# Nanobody substitutions against a yeast PH domain

The target was the PH domain of sterol 3-beta-glucosyltransferase from Saccharomyces cerevisiae. The site lay along a beta strand and took in nearby strands, loops and a little helix.

Target sequence: SVKMSGNLNIRTKLIRSTRYWCVLKNHLFSMYTSSTELYFPVLTIDLREVQKIETQKHTLNGSATKTFKLYTDESTFKFNADSEFSAKSWVNALKKEQF

Starting nanobody (VHH), 122 residues: QVQLVESGGGVVQAGGSLRLSCAASGSIVSLLPMAWYRQAPGNVRRLVAAISADGRVTNYEDSVRGRFTISRDNAENTVSLQMNSLKPEDTAIYYCNVLGRYYRPRGEPESWGQGTQVTVSS

Structure prediction before any mutation:
């Protein structure tokens, strides 16, 4: 049932980054303030409505690959994973649930 | 698409009880937390009670805690609000919907039902 879960740092249109426990289940990508209270997410994204999911490929120091983005009609959601491997794993899992 | 139909409202004297029902359509609803909201004339719609997707966890606005009980039946895709010890300040149109921020495509407005009027006379 749960396809993937873990902490991600999430940045919206504000500068500051907030760390959430993220859960992928069915087509829903949900974000929680705690990994132990998975009842009321602060945000849920229906992945079937996401136009594009991509890793960020380049920075001045070449280490931007921990970042991935979800593009929608109205917003871009920017996520930082704890490692490049984690970011790629998230992107692969999220793409599988888009369709 | 999620469609929501509220029912069970009416006129009741202070101290009375009413039970509201929300029929929800769409297969995804049983995967989402749900809530009841209310809107008095001239005011914004405010959260009253919320229930987790599996029905095991609930939360309430302080002014209704101990008087209202939210429940759900995922087999019938319904959410209910039992309202006891009603007060005139509970007078409002009551709506059910998905709790929290749920991204909707293409900027479409949030889908709300017509609501159900609750009027509590003193």
């Amino acid at each position: 049932s749960v396809k993937m879960s873990g902490n991600l740092n999430i940045r919206t249109k504000l500068i500051r980054s907030t760390r959430y426990w993220c859960v992928l289940k069915n087509h829903l990508f949900s974000m929680y303030t705690s990994s132990t209270e998975l009842y009321f997410p602060v945000l849920t994204i229906d992945l079937r409505e996401v136009q594009k999911i991509e890793t960020q490929k380049h920075t001045l120091n070449g280490s931007a690959t921990k970042t991935f983005k979800l593009y929608t009609d109205e917003s871009t959601f920017k996520f930082n994973a704890d490692s490049e491997f984690s970011a790629k794993s998230w992107v692969n899992a999220l793409k599988k649930e888009q369709f | 698409q999620v469609q929501l139909v509220e029912s069970g409202g009416g006129v009741v004297q202070a101290g009375g009880s009413l039970r509201l029902s929300c029929a929800a359509s769409g297969s995804i609803v049983s995967l989402l937390p749900m809530a009841w909201y209310r809107q008095a004339p001239g005011n914004v719609r405010r959260l009253v009670a919320a229930i987790s997707a599996d029905g095991r966890v609930t939360n309430y606005e302080d002014s209704v805690r101990g008087r209202f009980t939210i429940s759900r039946d995922n087999a019938e895709n319904t959410v209910s609000l039992q309202m006891n010890s009603l007060k005139p300040e509970d007078t409002a149109i009551y709506y059910c919907n998905v709790l929290g921020r749920y991204y909707r495509p293409r900027g479409e407005p949030e889908s709300w039902g017509q609501g159900t009027q609750v009027t509590v006379s003193s």

Numbering is sequential along each chain and follows no antibody scheme. All structures and effects were computed, and none was measured by experiment. Each mutant was compared with the parent sequence, meaning the best design up to that point.

## The three binding loops

The first mutant combined L to R at position 32 (CDR1), T to N at 58 (CDR2) and Y to L at 103 (CDR3). The starting nanobody had no reliable placement on the target, so the old residues had no assignable partners. The combination was computed to be unfavorable. Its placement was also uncertain, leaving no contacts to explain the result.

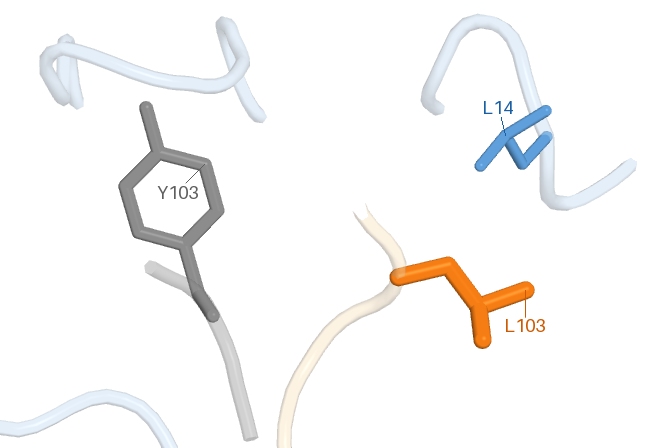
Y to L at 103 near target L14, with the old binder laid onto the new pose, the old side chain gray, the new one orange and the target blue. Only one of the repeated predictions is pictured each time, with dashes for its possible hydrogen bonds; the text goes by what most predictions agree on, which may be fewer bonds.

The next mutant carried P to W at position 33, V to S at 57 and P to V at 105, one in each loop and again without known partners. It too was computed to be unfavorable. No dependable pose emerged, and the starting sequence remained the parent.

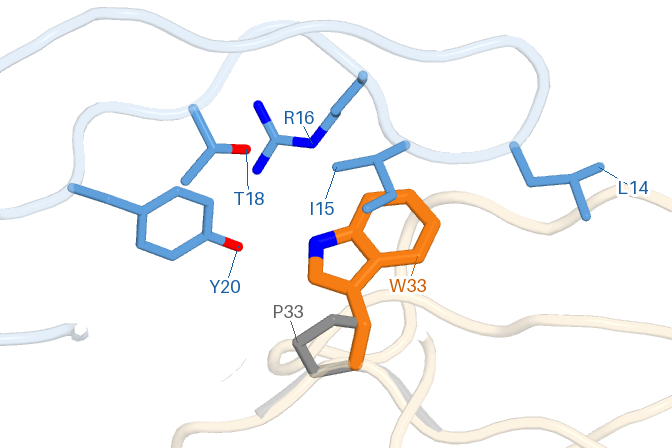
P to W at 33 near target L14, I15, R16, T18 and Y20, with the old binder laid onto the new pose.

S to N at position 30 in CDR1 was paired with R to L at 101 in CDR3, neither old residue having a defined contact. The computed effect was favorable, and both were carried forward. The nanobody now had a credible pose, with its L101 against target T44, while its N30 made no consistent contact. Leucine may suit the threonine methyl group better than a long, charged arginine, although the substitutions were not separated.

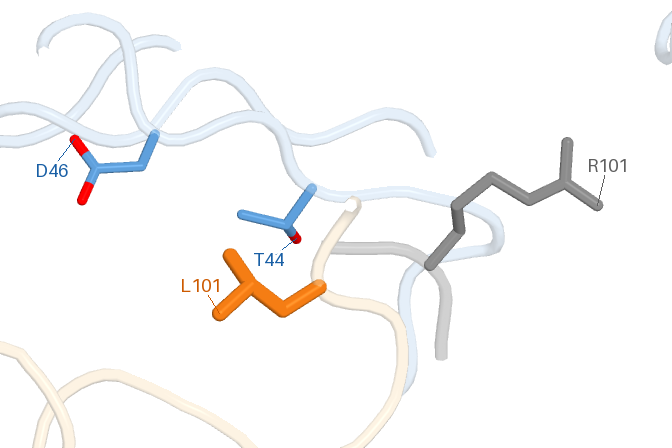
R to L at 101 beside target T44 and D46, with the old binder laid onto the new pose.

## The target's aromatic loop and the edges of the site

V to Y at position 57 came with G to L at 100. Binder V57 had rested on target Y39 and F40, and G100 had shared a backbone hydrogen bond with target T44. The pair was computed to be strongly unfavorable, and the pose became unreliable. A leucine could have crowded the paired backbones, or a tyrosine the target's aromatic rings.

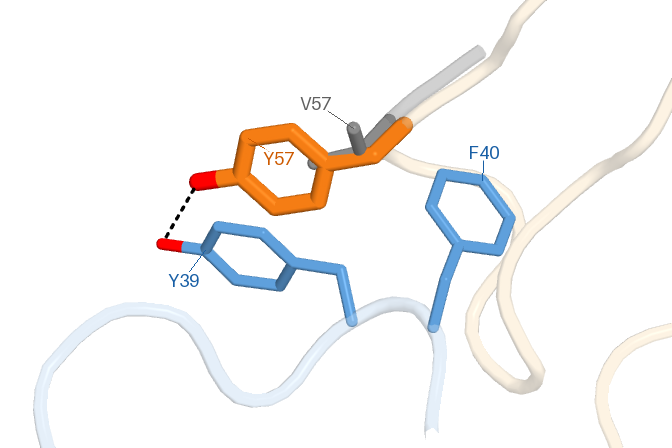
V to Y at 57 beside target Y39 and F40.

Another mutant had S to D at position 27, P to F at 33 and T to F at 58. Binder S27 had hydrogen-bonded to target R48, P33 had lain against target F40 and P41, and T58 had grazed that same F40. The calculation was markedly unfavorable and gave no trustworthy pose. Aspartate might have been expected to suit arginine, but any benefit could have been masked by the bulky phenylalanines.

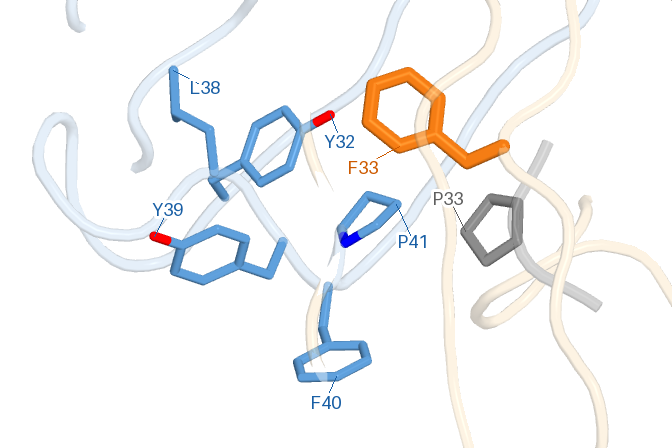
P to F at 33 among target Y32, L38, Y39, F40 and P41.

L to Y at position 31, I to A at 51 and R to K at 106 followed. Binder L31 had contacted target N26 and L28, while I51 and R106 had only brushed target F40 and D73, respectively. This set was computed to be favorable and joined the parent sequence. The new Y31 lay against target N26, A51 still skimmed target F40, and K106 lightly touched target E74. Tyrosine may suit a polar rim better than leucine, but these small contact changes did not identify a cause.

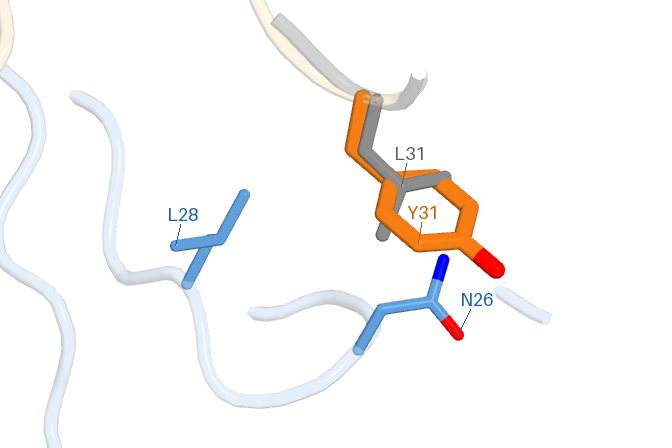
L to Y at 31 beside target N26 and L28.

Within CDR3, a mutant combined Y to V at position 103, G to R at 107 and P to S at 109. None of the old residues had touched the target consistently. The effect was computed to be strongly favorable, and all three were kept. The replacements also lacked steady contacts, but binder Y102 gained packing against target S75, and K106 gained a backbone hydrogen bond to target E74. The benefit was plausibly indirect, through a loop shape that presented neighboring residues better.

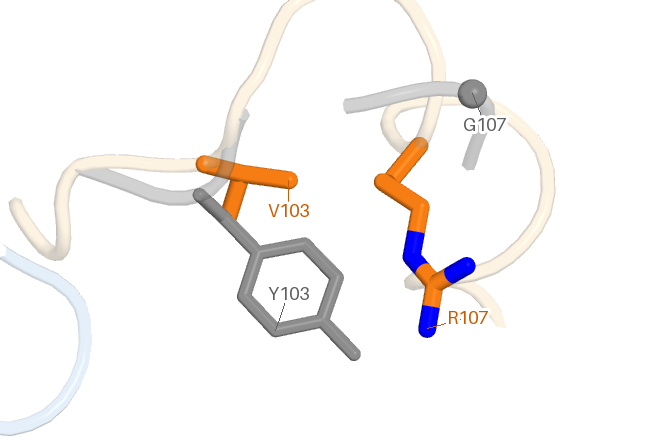
Y to V at 103 and G to R at 107, with no target residue close enough to be drawn.

P to I at position 33, N to E at 59 and P to R at 105 were made together. Binder P33 had met target F40 and P41, N59 had met target F40, and P105 had rested on target E74. The computed result was very unfavorable, with no reliable pose. Removing two prolines may have loosened the loops, and glutamate would have placed a charge beside a nonpolar ring.

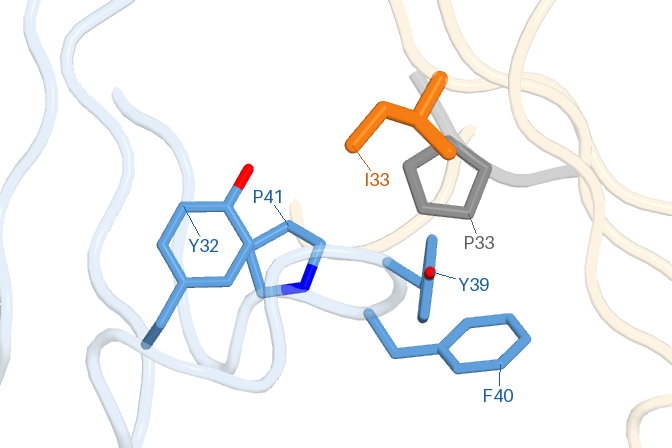
P to I at 33 near target Y32, Y39, F40 and P41.

The following mutant had V to M at position 57, N to L at 59 and G to E at 100. The first two old residues had lain against the target's aromatic loop, and the glycine had bonded to the backbone of target T44. It was computed to be highly unfavorable. Binder M57 and L59 kept their aromatic partners, but the pose moved and E100 had no steady contact. Binder Y102 lost its hydrogen bonds to target T44 and T72, and A50 left target F40. Hydrophobic contact in CDR2 apparently could not make up for disrupted strand pairing.

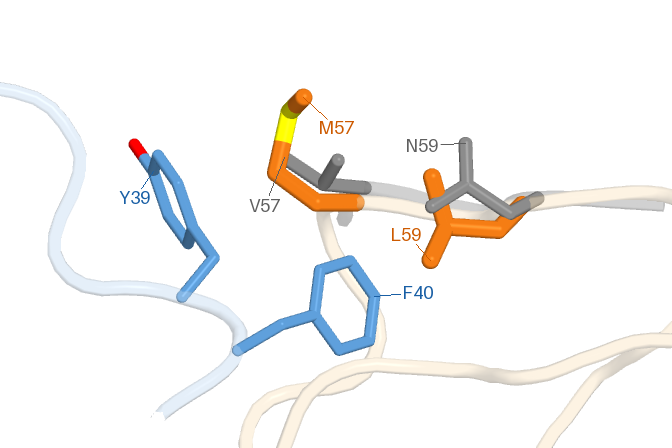
V to M at 57 and N to L at 59 beside target Y39 and F40.

Y to H at position 31, V to F at 57 and G to M at 100 replaced residues that had touched target N26, the Y39/F40 pair and T44, respectively. Computation rated the mutant strongly unfavorable and could not place it with certainty. As before, added bulk at 57 and 100 was a possible cause.

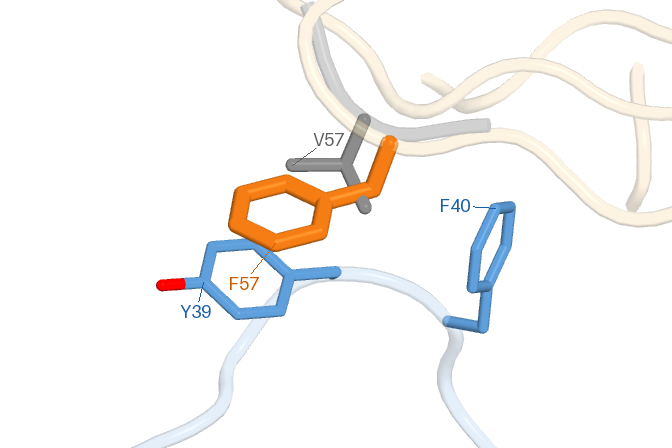
V to F at 57 beside target Y39 and F40.

## CDR3 along the target strand

Y to F at position 31 and P to I at 33 accompanied Y to L at 102. Binder Y31 had touched target N26, and P33 target F40 and P41. Binder Y102 had paired with the backbone of target T44, nestled among I45, T72, S75 and F77, and hydrogen-bonded to T72 and S75. The mutant was computed to be very unfavorable and had no dependable pose. Leucine lacks both the ring and the hydroxyl that seemed to suit this partly polar pocket, though the CDR1 substitutions may have contributed.

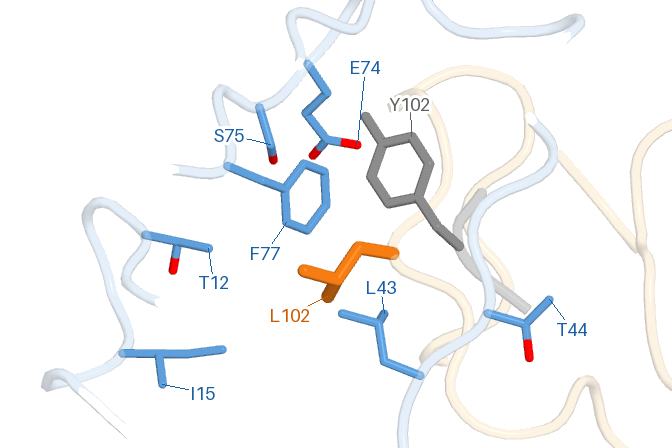
Y to L at 102 with target residues including L43, T44, S75 and F77.

L to K at position 101 was combined with Y to F at 102, altering the leucine on target T44 and the tyrosine in the pocket. A large unfavorable effect was computed. Binder K101 lay against target L43, and F102 moved out to target T44 and D46, while V103 took over contacts with target I45 and T72. The backbone bonds to target T44 passed from binder positions 100 and 102 to 101 and 103, and binder R104 lost its salt bridge to target D73. The loop had apparently slipped by one residue.

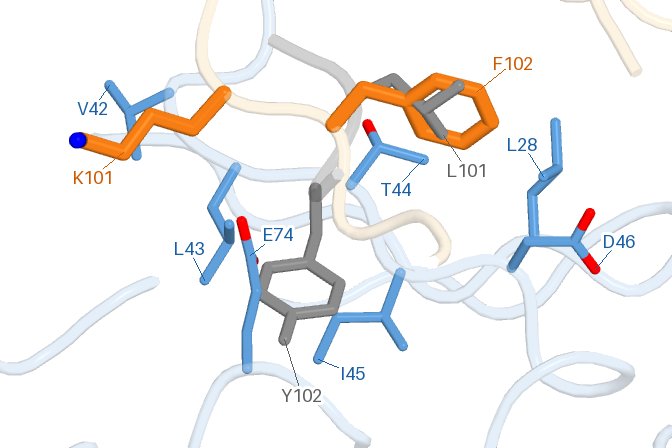
Y to F at 102 and L to K at 101 along target V42 to D46.

Y to F at position 102 appeared again, with L to T at 101 and N to H at 59. The old residues had contacted the pocket, target T44 and target F40, respectively. This was also computed to be strongly unfavorable. Binder H59 had no steady partner, and the same slip occurred, again breaking the salt bridge. The tyrosine hydroxyl may have helped fix the register, but position 101 had changed in both mutants.

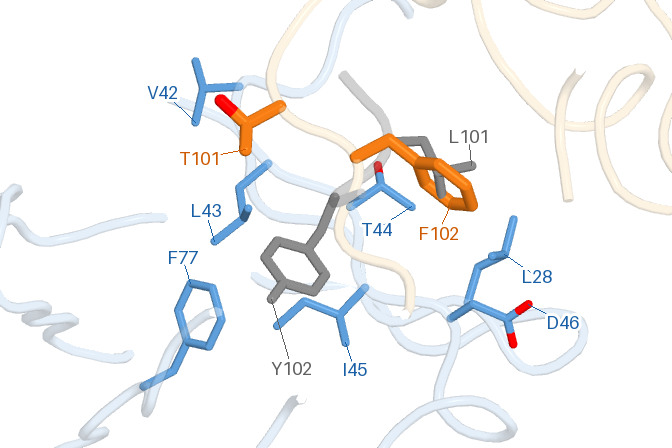
Y to F at 102 and L to T at 101 near target L43, T44, I45 and D46.

S to Q at position 27, L to A at 101 and Y to F at 102 changed the binder's partners for target R48, T44 and the pocket. The computed outcome was again very unfavorable, this time without a credible pose. Losing leucine's packing together with tyrosine's hydroxyl may have left CDR3 poorly anchored.

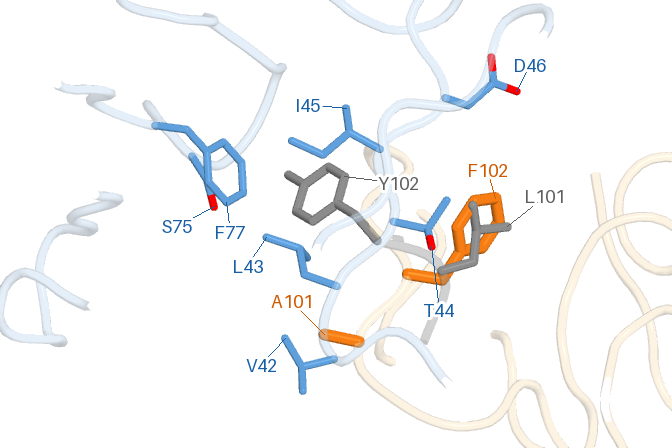
Y to F at 102 and L to A at 101 near target T44, I45, S75 and F77.

G to T at position 100 and P to Y at 105 replaced residues that had met the backbone of target T44 and the surface of target E74. The pair was computed to be markedly unfavorable. In a displaced pose, binder T100 had no consistent contact and Y105 lay on target D46. Binder L101 left target T44, and Y102 left target T72. Glycine and proline have distinctive backbone preferences, so either loss could have reshaped the loop.

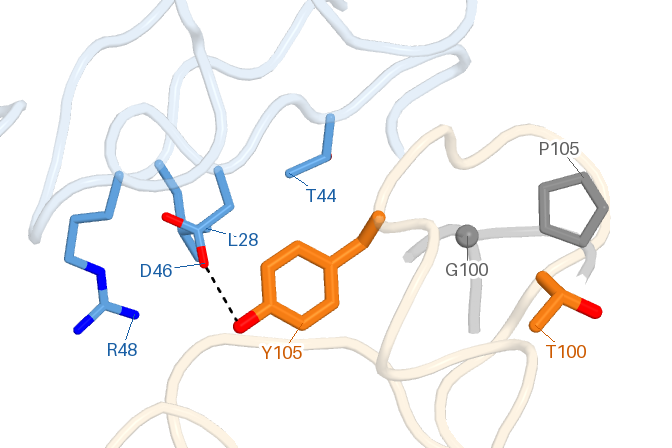
P to Y at 105 and G to T at 100 near target L28, T44, D46 and R48, with the old binder laid onto the new pose.

## CDR1, CDR2 and the strand contact

I to V at position 28, Y to T at 31 and G to F at 100 altered contacts with target L28, N26 and T44, respectively. The mutant proved strongly unfavorable in the calculation, and its placement was uncertain. Smaller CDR1 side chains may have lost packing while phenylalanine obstructed the strand.

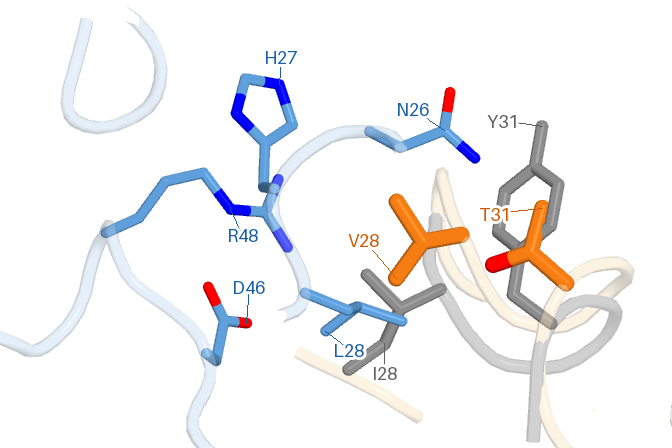
I to V at 28 and Y to T at 31 near target N26, H27, L28, D46 and R48.

A to I at position 50, G to I at 100 and L to F at 101 enlarged one residue facing target F40 and two facing target T44. The effect was computed to be highly unfavorable, with no reliable pose. These close contacts probably had little spare room.

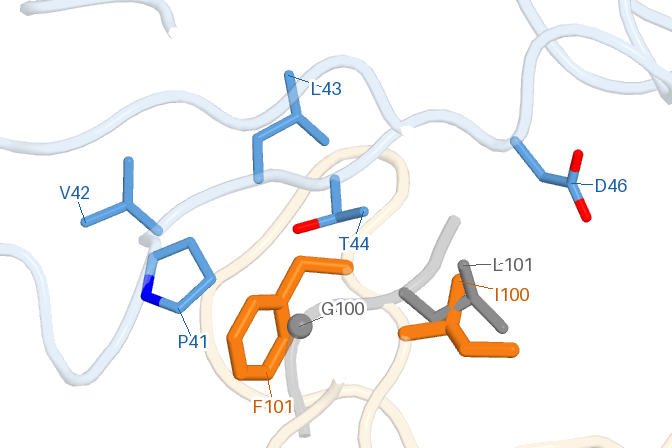
L to F at 101 and G to I at 100 near target P41, V42, L43, T44 and D46.

Y to K at position 31, L to I at 101 and K to N at 106 changed residues that had contacted target N26, T44 and E74, respectively. Together they were computed to be very unfavorable. Binder K31 only grazed target L28, and N106 had no steady partner. Binder I101 lay on target L43 and paired with the backbone of target V42 and T44, while G100 lost its bond and V103 reached target T72 and F77. Binder L32 and S52 also left target L28 and F40, respectively. This resembled the earlier slip despite the retained Y102, suggesting that leucine at 101 helped hold the register.

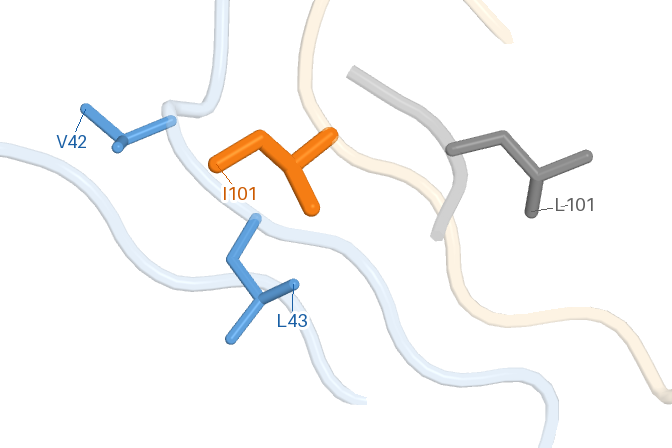
L to I at 101 beside target V42 and L43, with the old binder laid onto the new pose.

## The whole interface

The best design was the seventh mutant, which carried N30, Y31, A51, L101, V103, K106, R107 and S109. It was computed to be far more favorable than the start and had a confidently predicted interface.

Final sequence: QVQLVESGGGVVQAGGSLRLSCAASGSIVNYLPMAWYRQAPGNVRRLVAAASADGRVTNYEDSVRGRFTISRDNAENTVSLQMNSLKPEDTAIYYCNVLGLYVRPKRESESWGQGTQVTVSS

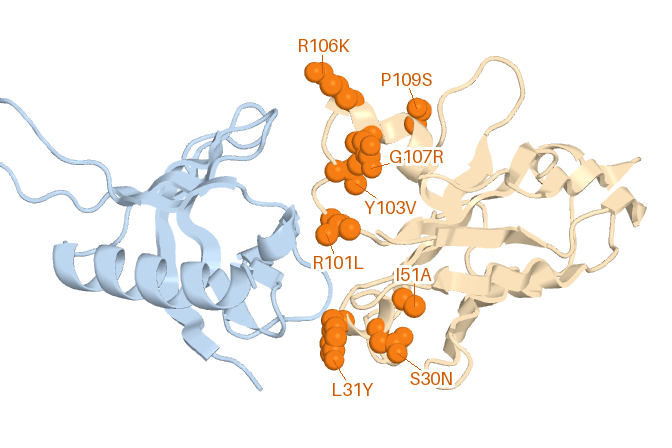
The final complex, with the target pale blue, the binder pale orange and side chains that differ from the start as orange spheres.

No substitution was tested alone, so individual preferences remained inferences. The predictions favored a CDR3 paired with the target strand at T44, using glycine at 100, leucine at 101 and tyrosine at 102. That tyrosine supplied packing and hydrogen bonding in the pocket formed by target I45, T72, S75 and F77. Further along, binder R104 offered a positive charge to target D73, while P105 and K106 met target E74.

Around target Y39, F40 and P41, the models favored mostly compact binder side chains: P33, A50, S52, V57 and N59, together with L99. In CDR1, they placed nonpolar I28 and L32 on target L28, aromatic Y31 on target N26 and a hydrogen-bonding S27 at target R48.

The predictions argued against any of the side chains tried at 100, replacing the prolines at 33 and 105, adding bulk against target F40, and changes at 101 or 102 that could shift the strand register. They favored keeping those anchors while varying nearby CDR3 positions that made no direct contact.